# A nanobody against an anti-sigma factor antagonist

A glutamate in a loop of the target offered a negative charge to an approaching binder, in a site otherwise rich in backbone groups and small nonpolar patches. The target was an anti-sigma factor antagonist from Cryptosporangium, possibly a single domain of it, and the binder was a nanobody. All structures and binding effects here were computed, not measured.

Target sequence: MNLSVIVSNAGEADNVGVLRLSGELDIATSGTLRQSLDALRDQGRENLVLDLSGVTFCDSTGLGTVATHARWVMQVGGALVVCGLRPDVEAVFAISGLSTVLPTATSLDHAVELAAAGTSPN

Starting nanobody: QVQLVESGGGLVQPGGSLRLSCAASGSDVSRYNHGWYRQAPGKQRELVAHIATDGITNYADSVKGRFTISRDNAKNTVYLQMNSLKPEDTAVYYCNEKKKGPWEGGLGFLFRTLSWGQGTQVTVSS

Predicted complex (target, then binder):
């Protein structure tokens, strides 16, 4: 397998899930990510951070997997925040237009703060 | 000050039904998104159902076909009709009210929760 997906919680009282990816996100590996995202959706976990700092390559199938889940998140009033984009992957997100509609952050801590706005009392 | 008050919880046998109410004050429910969530002991709070300002609804797979979210603008209240209840539905149920806001870093949006209710206990047991 060329992709690792590790799912954790972003701490104490926040209902923010964190998916930490490592490897290549492409047609051969996107199923692993999709399965993790589908499981979180089925558990009603609509506030998520996708940490792509370990992702060295992303193709259009990988982008499509992210975009499909982002669409669901918007439909249910949740958040899917992406962080840690390496320059090559960031360029792919930008060309696709996904970076203009999907919240991004430079750090995991900031991404968690953005996602938590949908779960925490003001 | 937006306040949400849940009611309608209780003890019910498997296969039974309950209707939860989320009465809002300090806001107009027609202008915001609303969600019903549940949290069982030792578990994360999970989204159960969502209704957008345009009336489009979405459900968690575990409740789809059994639960219905709706909104009555005249009563300023959001409902969750729960049918065919199962023991795994046992939890404290919360409603929230969300505002859709712009994401400053781009053209997208983020949702911000304005208020949570206090919760109402639902127990499904023989």
């Amino acid at each position: 397998m060329n992709l690792s997906v590790i799912v954790s919680n972003a701490g104490e009282a926040d209902n923010v899930g964190v998916l930490r990816l490592s490897g290549e996100l492409d047609i051969a590996t996107s199923g692993t990510l999709r399965q993790s995202l589908d499981a979180l959706r089925d558990q009603g976990r609509e506030n998520l951070v996708l940490d792509l700092s370990g992702v060295t390559f992303c193709d259009s199938t990988g982008l499509g997997t992210v975009a499909t889940h982002a669409r669901w998140v918007m439909q249910v009033g949740g958040a899917l925040v992406v962080c840690g984009l390496r320059p090559d992957v960031e360029a792919v997100f930008a060309i696709s237009g996904l970076s203009t509609v999907l919240p991004t952050a430079t750090s995991l801590d900031h991404a968690v703060e953005l996602a938590a706005a949908g779960t925490s009392p003001n | 000050q937006v306040q949400l008050v849940e009611s309608g919880g209780g003890l019910v046998q498997p296969g039974g039904s309950l209707r939860l109410s989320c009465a809002a004050s300090g806001s107009d429910v027609s202008r915001y998104n609303h969600g019903w969530y549940r949290q069982a002991p030792g578990k994360q709070r999970e989204l159960v159902a969502h209704i957008a300002t345009d009336g489009i609804t979405n459900y968690a797979d575990s409740v789809k076909g059994r639960f219905t979210i709706s909104r009555d603008n005249a009563k300023n209240t959001v409902y969750l009709q729960m049918n065919s209840l199962k023991p795994e539905d046992t939890a404290v149920y919360y409603c929230n009210e969300k505002k859709k806001g712009p994401w400053e870093g781009g053209l997208g949006f983020l949702f911000r929760t304005l208020s949570w209710g206090q919760g109402t206990q639902v127990t499904v047991s023989s």

Numbering runs sequentially along each chain rather than following an antibody scheme. In the starting model, that glutamate, target E46, engaged the binder's framework Y37 and CDR3 K98. The binder's CDR2 met target Q75 to G77, while its long CDR3 reached target M74, T100, P103 and the C-terminal stretch. Each candidate carried several swaps in the binder and was compared with the reference, the best design so far, initially the starting nanobody.

## 1. L107K/F109P/F111H

The CDR3 swaps L107K/F109P/F111H were disfavored by the calculation. L107 had packed against target T100 and shared a backbone hydrogen bond with it, whereas lysine only grazed that region. Proline kept the contact of F109 with target M74, but H111 retained only target G77, one of the phenylalanine's two partners. Binder T113 also lost its backbone bond to target A117, suggesting a general loosening of the loop.

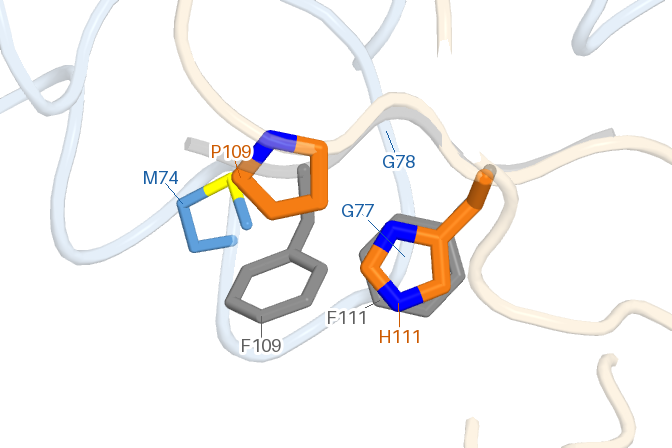
F111H and F109P beside target M74, G77 and G78, with old side chains gray, new ones orange and target residues blue. Dashes in these pictures mark polar contacts in a single prediction; the text follows the consensus of the predictions, so the two can differ.

## 2. L107P/G108D/F111D

L107P/G108D/F111D, also in CDR3, was computed to be strongly unfavorable. No reliable pose emerged. L107 and G108 had both bonded to the backbone of target T100, and proline, which lacks an amide hydrogen, may have disturbed that pairing. Aspartate was also a doubtful substitute for a ring lying against target M74 and G77.

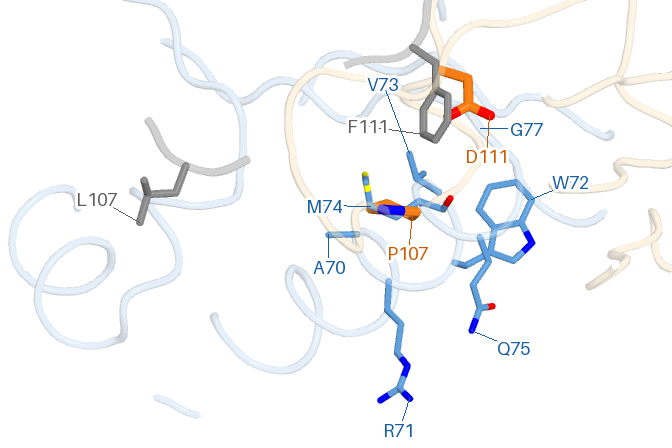
F111D and L107P, laid onto the earlier pose, near target M74, Q75 and G77.

## 3. N58D/T113I/L114Y

Combining N58D in CDR2 with T113I/L114Y in CDR3 was expected to reduce affinity greatly. The binder could not be placed with confidence. N58 had bonded to the backbone of target Q75, and aspartate cannot donate a hydrogen bond as an amide does. T113 had bonded to target A117 and G118, while binder L114 had no steady partner. The damage could not be assigned to one swap.

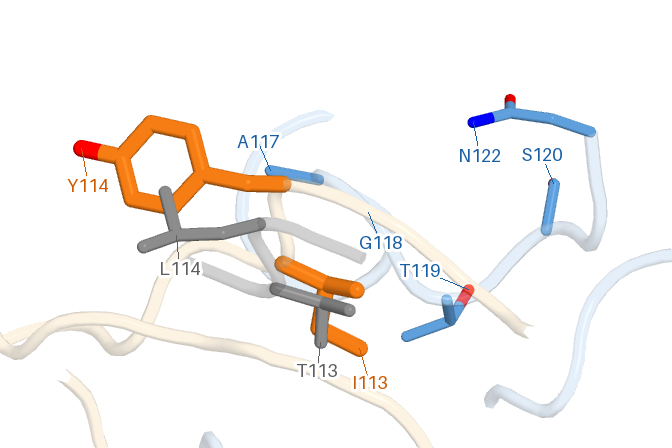
T113I and L114Y near target A117, G118 and T119.

## 4. F109P/T113V

The calculation disfavored the CDR3 pair F109P/T113V. Position 109 moved from target M74 to V101, and binder L107 lost its backbone bond to target T100. Valine packed against target G118 without either of the threonine's hydrogen bonds. Backbone bonds had now been lost in both candidates containing P109, hinting that proline distorted the loop.

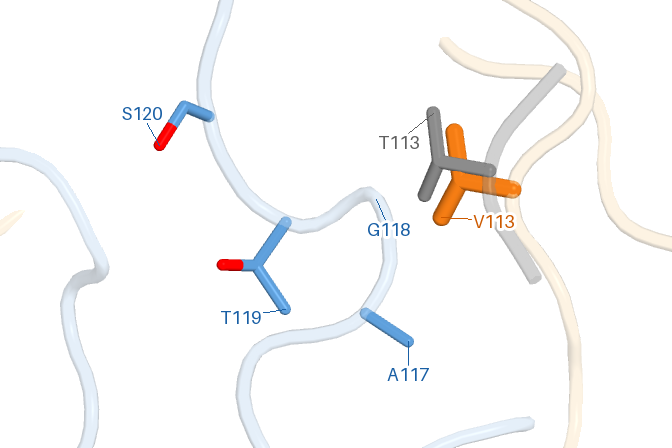
T113V beside target A117, G118 and T119.

## 5. K98T/L107Q

A large drop in affinity was expected from K98T/L107Q in CDR3. The model gave no dependable pose. K98 had formed a salt bridge with target E46 and a hydrogen bond to the backbone of target G77, and threonine lacks both its charge and its reach. That loss was a plausible cause, although glutamine simultaneously replaced the leucine resting on target T100.

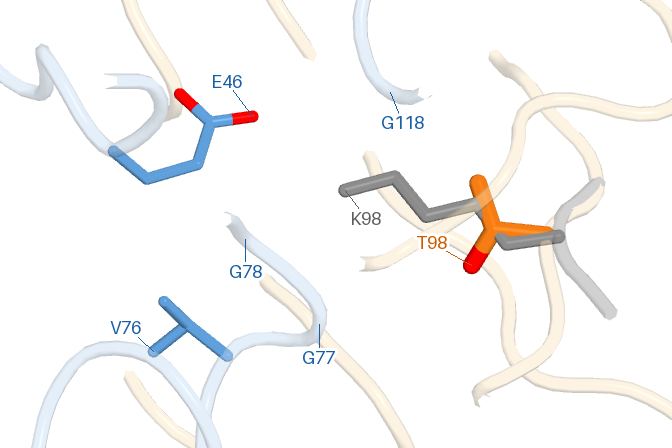
K98T, laid onto the earlier pose, near target E46, V76 and G77.

## 6. G106K/R112Y

G106K/R112Y in CDR3 was computed to be unfavorable. Where glycine had only brushed target T100, lysine packed against it and gained a backbone bond, and position 112 moved from target N122 to A117. The pose shifted, however. Binder W103 exchanged target L114 for V101 and L102, binder G108 lost its bond to target T100, and binder F109 left target M74. The new contacts apparently did not repay the old.

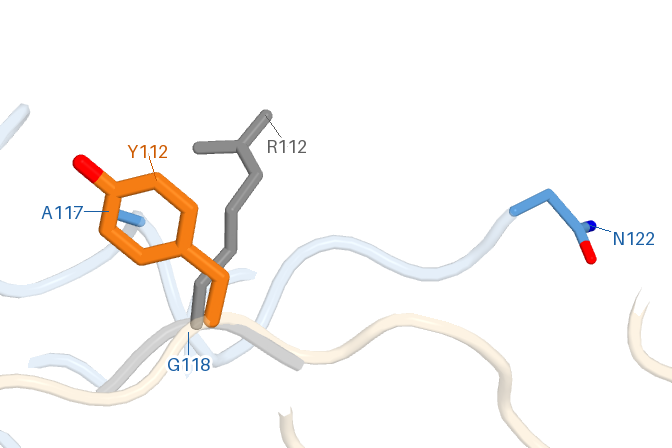
R112Y near target A117, G118 and N122.

## 7. N58H/F111W

N58H in CDR2 together with F111W in CDR3 was heavily disfavored by the calculation. Histidine still touched target V76 but lacked the asparagine's bond to target Q75. Tryptophan lay on target G77 and G78, away from M74, and the backbone bonds from binder G108 to target T100 and binder T113 to target A117 disappeared. The larger ring may have displaced the loop.

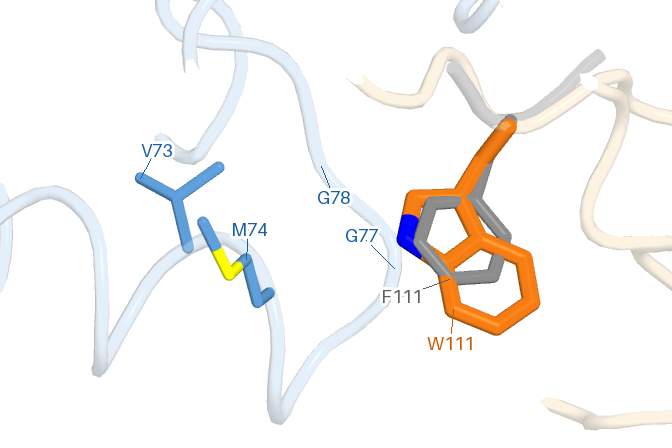
F111W beside target M74, G77 and G78.

## 8. F109W/F111N/R112M

The CDR3 swaps F109W/F111N/R112M were computed to be highly unfavorable. Both phenylalanines that had covered target M74 were replaced, as was the arginine against target N122. Asparagine offers little nonpolar surface and tryptophan needs more room, but without a credible pose these explanations remained tentative.

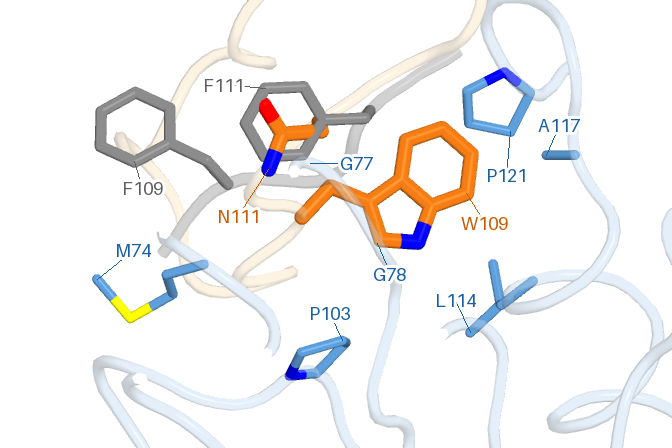
F111N and F109W near target M74, G77 and G78.

## 9. G101E/L107K/T113V

G101E/L107K/T113V, all in CDR3, was expected to enhance affinity, and this candidate became the reference. Position 101 had no steady contact before or after. K107 kept the backbone bond to target T100 without the leucine's packing. V113 kept the backbone bond to target A117 and packed against target G118 instead of bonding to it. Binder L47 lost contact with target E46, and binder L110 with target L114.

These contacts did not explain the gain. L107K and T113V had each appeared in a disfavored candidate alongside F109P, which cast further suspicion on the proline.

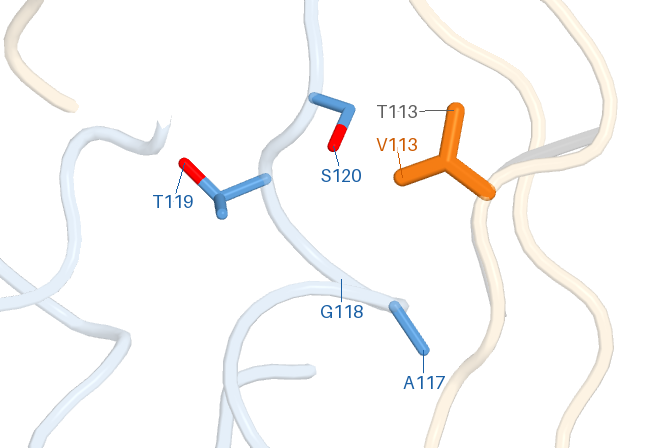
T113V against target A117, G118 and T119.

## 10. K107I/V113H

Affinity was expected to fall with the CDR3 pair K107I/V113H. Isoleucine kept the backbone bond and added packing on target T100 and V101. Histidine bonded to target G118 and touched T119, but gave up the valine's backbone bond to target A117. Binder R45 reached target P121, while binder K98 lost its salt bridge. The added packing apparently did not offset the lost polar contacts.

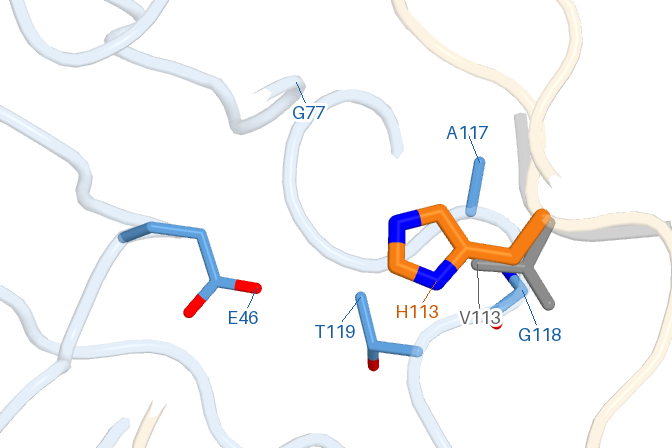
V113H near target E46, A117, G118 and T119.

## 11. N58L/K107Q

The calculation strongly disfavored N58L in CDR2 combined with K107Q in CDR3. No trustworthy pose was found. Leucine could not reproduce the asparagine's side-chain bond to target Q75, and position 107 had been bonded to target T100. Aspartate, histidine and leucine at 58 had each accompanied a large predicted loss, suggesting a preference for the amide, though Q107 had also appeared in an earlier poor candidate.

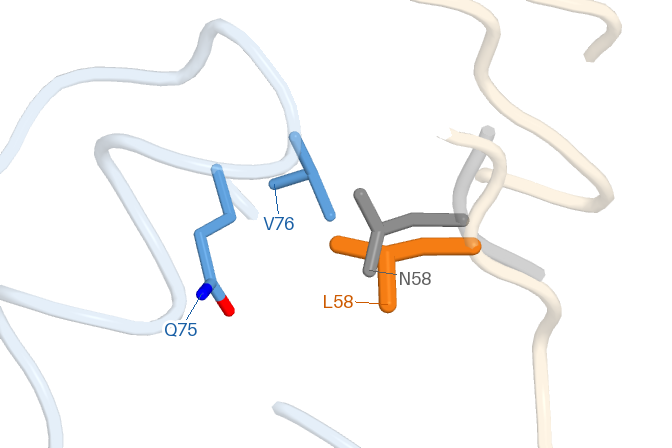
N58L beside target Q75 and V76.

## 12. W103T/L110I

W103T/L110I in CDR3 was computed to be favorable, and both swaps were carried into the reference. Threonine kept the tryptophan's contact with target P103 but released target L114, and isoleucine packed against target P103 as leucine had. Binder R112 gained target A117, while binder N58 lost target V76. The smaller residue at 103 perhaps let the loop settle, although neither swap was tested alone.

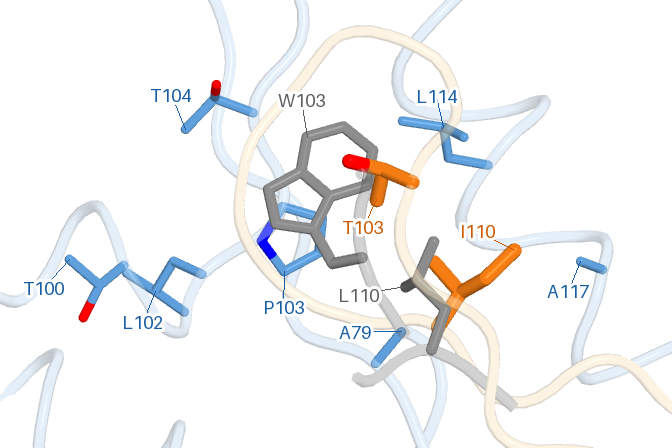
W103T and L110I near target A79, P103 and L114.

## 13. N33H/F111H

The calculation favored N33H in CDR1 with F111H in CDR3, making this the new reference. Neither residue at 33 had a steady target contact. H111 preserved the phenylalanine's packing on target M74 and G77, and added a hydrogen bond to the backbone of target G78 and a backbone-to-backbone bond with target G118.

An imidazole can both pack and hydrogen bond, which plausibly suited a methionine beside exposed glycine backbone. The same swap had formed neither bond in candidate 1, so its value probably depended on the surrounding loop.

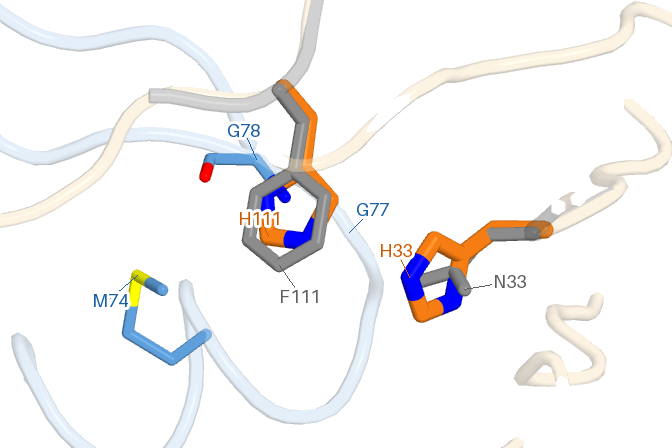
F111H and N33H, with target M74, G77 and G78.

## 14. G108L/R112K

G108L/R112K in CDR3 was expected to reduce affinity sharply. The pose became uncertain. G108 had only skimmed target T100 to P103, while R112 had packed against target A117. Since aspartate at 108 had also accompanied a loss of pose, the loop may have needed glycine's flexibility or small size there, though lysine's contribution was not separable.

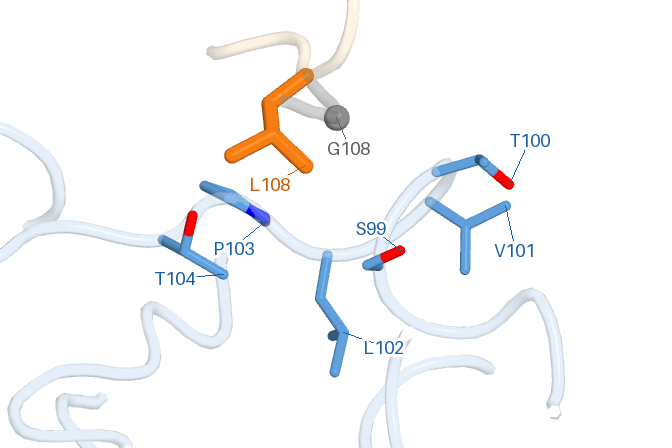
G108L, laid onto the earlier pose, beside target T100, V101, L102 and P103.

## 15. K100M/T103Y/G106L

The CDR3 swaps K100M/T103Y/G106L were computed to be very unfavorable. Methionine nearly lost the lysine's packing on target M74, tyrosine added target L114 to the contact with P103, and position 106 remained without a steady partner. Binder R112 left target A117. Yet binder K98 regained its salt bridge, and binder N58 and V113 gained packing, so the contacts did not account for so large a loss.

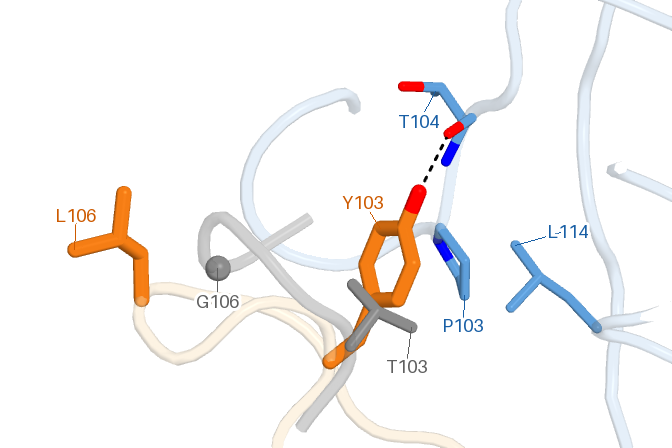
T103Y and G106L near target P103, T104 and L114.

## What the target wants from a binder

Candidate 13 was the best design overall, with a confidently modelled interface, and the calculation strongly favored it over the start. It carried N33H/G101E/W103T/L107K/L110I/F111H/T113V.

Final nanobody: QVQLVESGGGLVQPGGSLRLSCAASGSDVSRYHHGWYRQAPGKQRELVAHIATDGITNYADSVKGRFTISRDNAKNTVYLQMNSLKPEDTAVYYCNEKKKEPTEGGKGFIHRVLSWGQGTQVTVSS

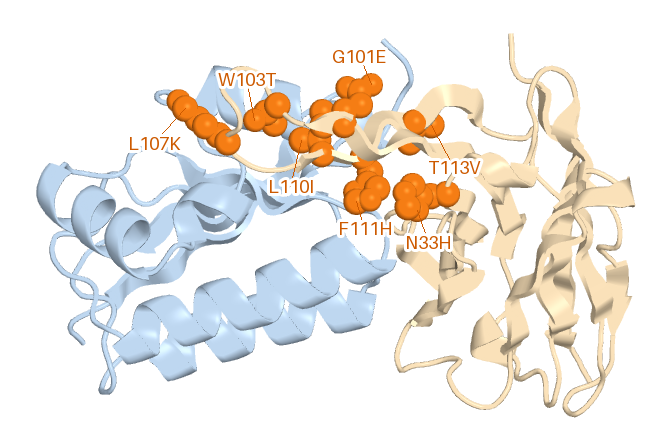
The final complex, with the target pale blue, the binder pale orange and side chains that differ from the start as orange spheres.

The predictions favored a binder that hydrogen bonded to the target's exposed backbone. In the binder, N58, H50 and K98 supplied polar side chains for target Q75 to G77, and H111 supplied a small polar ring for target M74, G77 and G78. Compact V113 paired with the backbone of target A117. The framework contributed Y37 at target E46, L47 at target G44, D61 at target R41, and R45 and W116 at target T119. The salt bridge from binder K98 was absent from the final model, although its backbone contacts persisted.

For packing, the predictions favored modest, branched binder side chains, T103 and I110, on target P103, with the long chain of binder K100 against target M74. They weighed against replacing binder N58, K98, G106, G108 or R112, against proline at 107 or 109, and against aspartate, asparagine or tryptophan at 111. Because every swap came with others, these preferences remained inferences about combinations.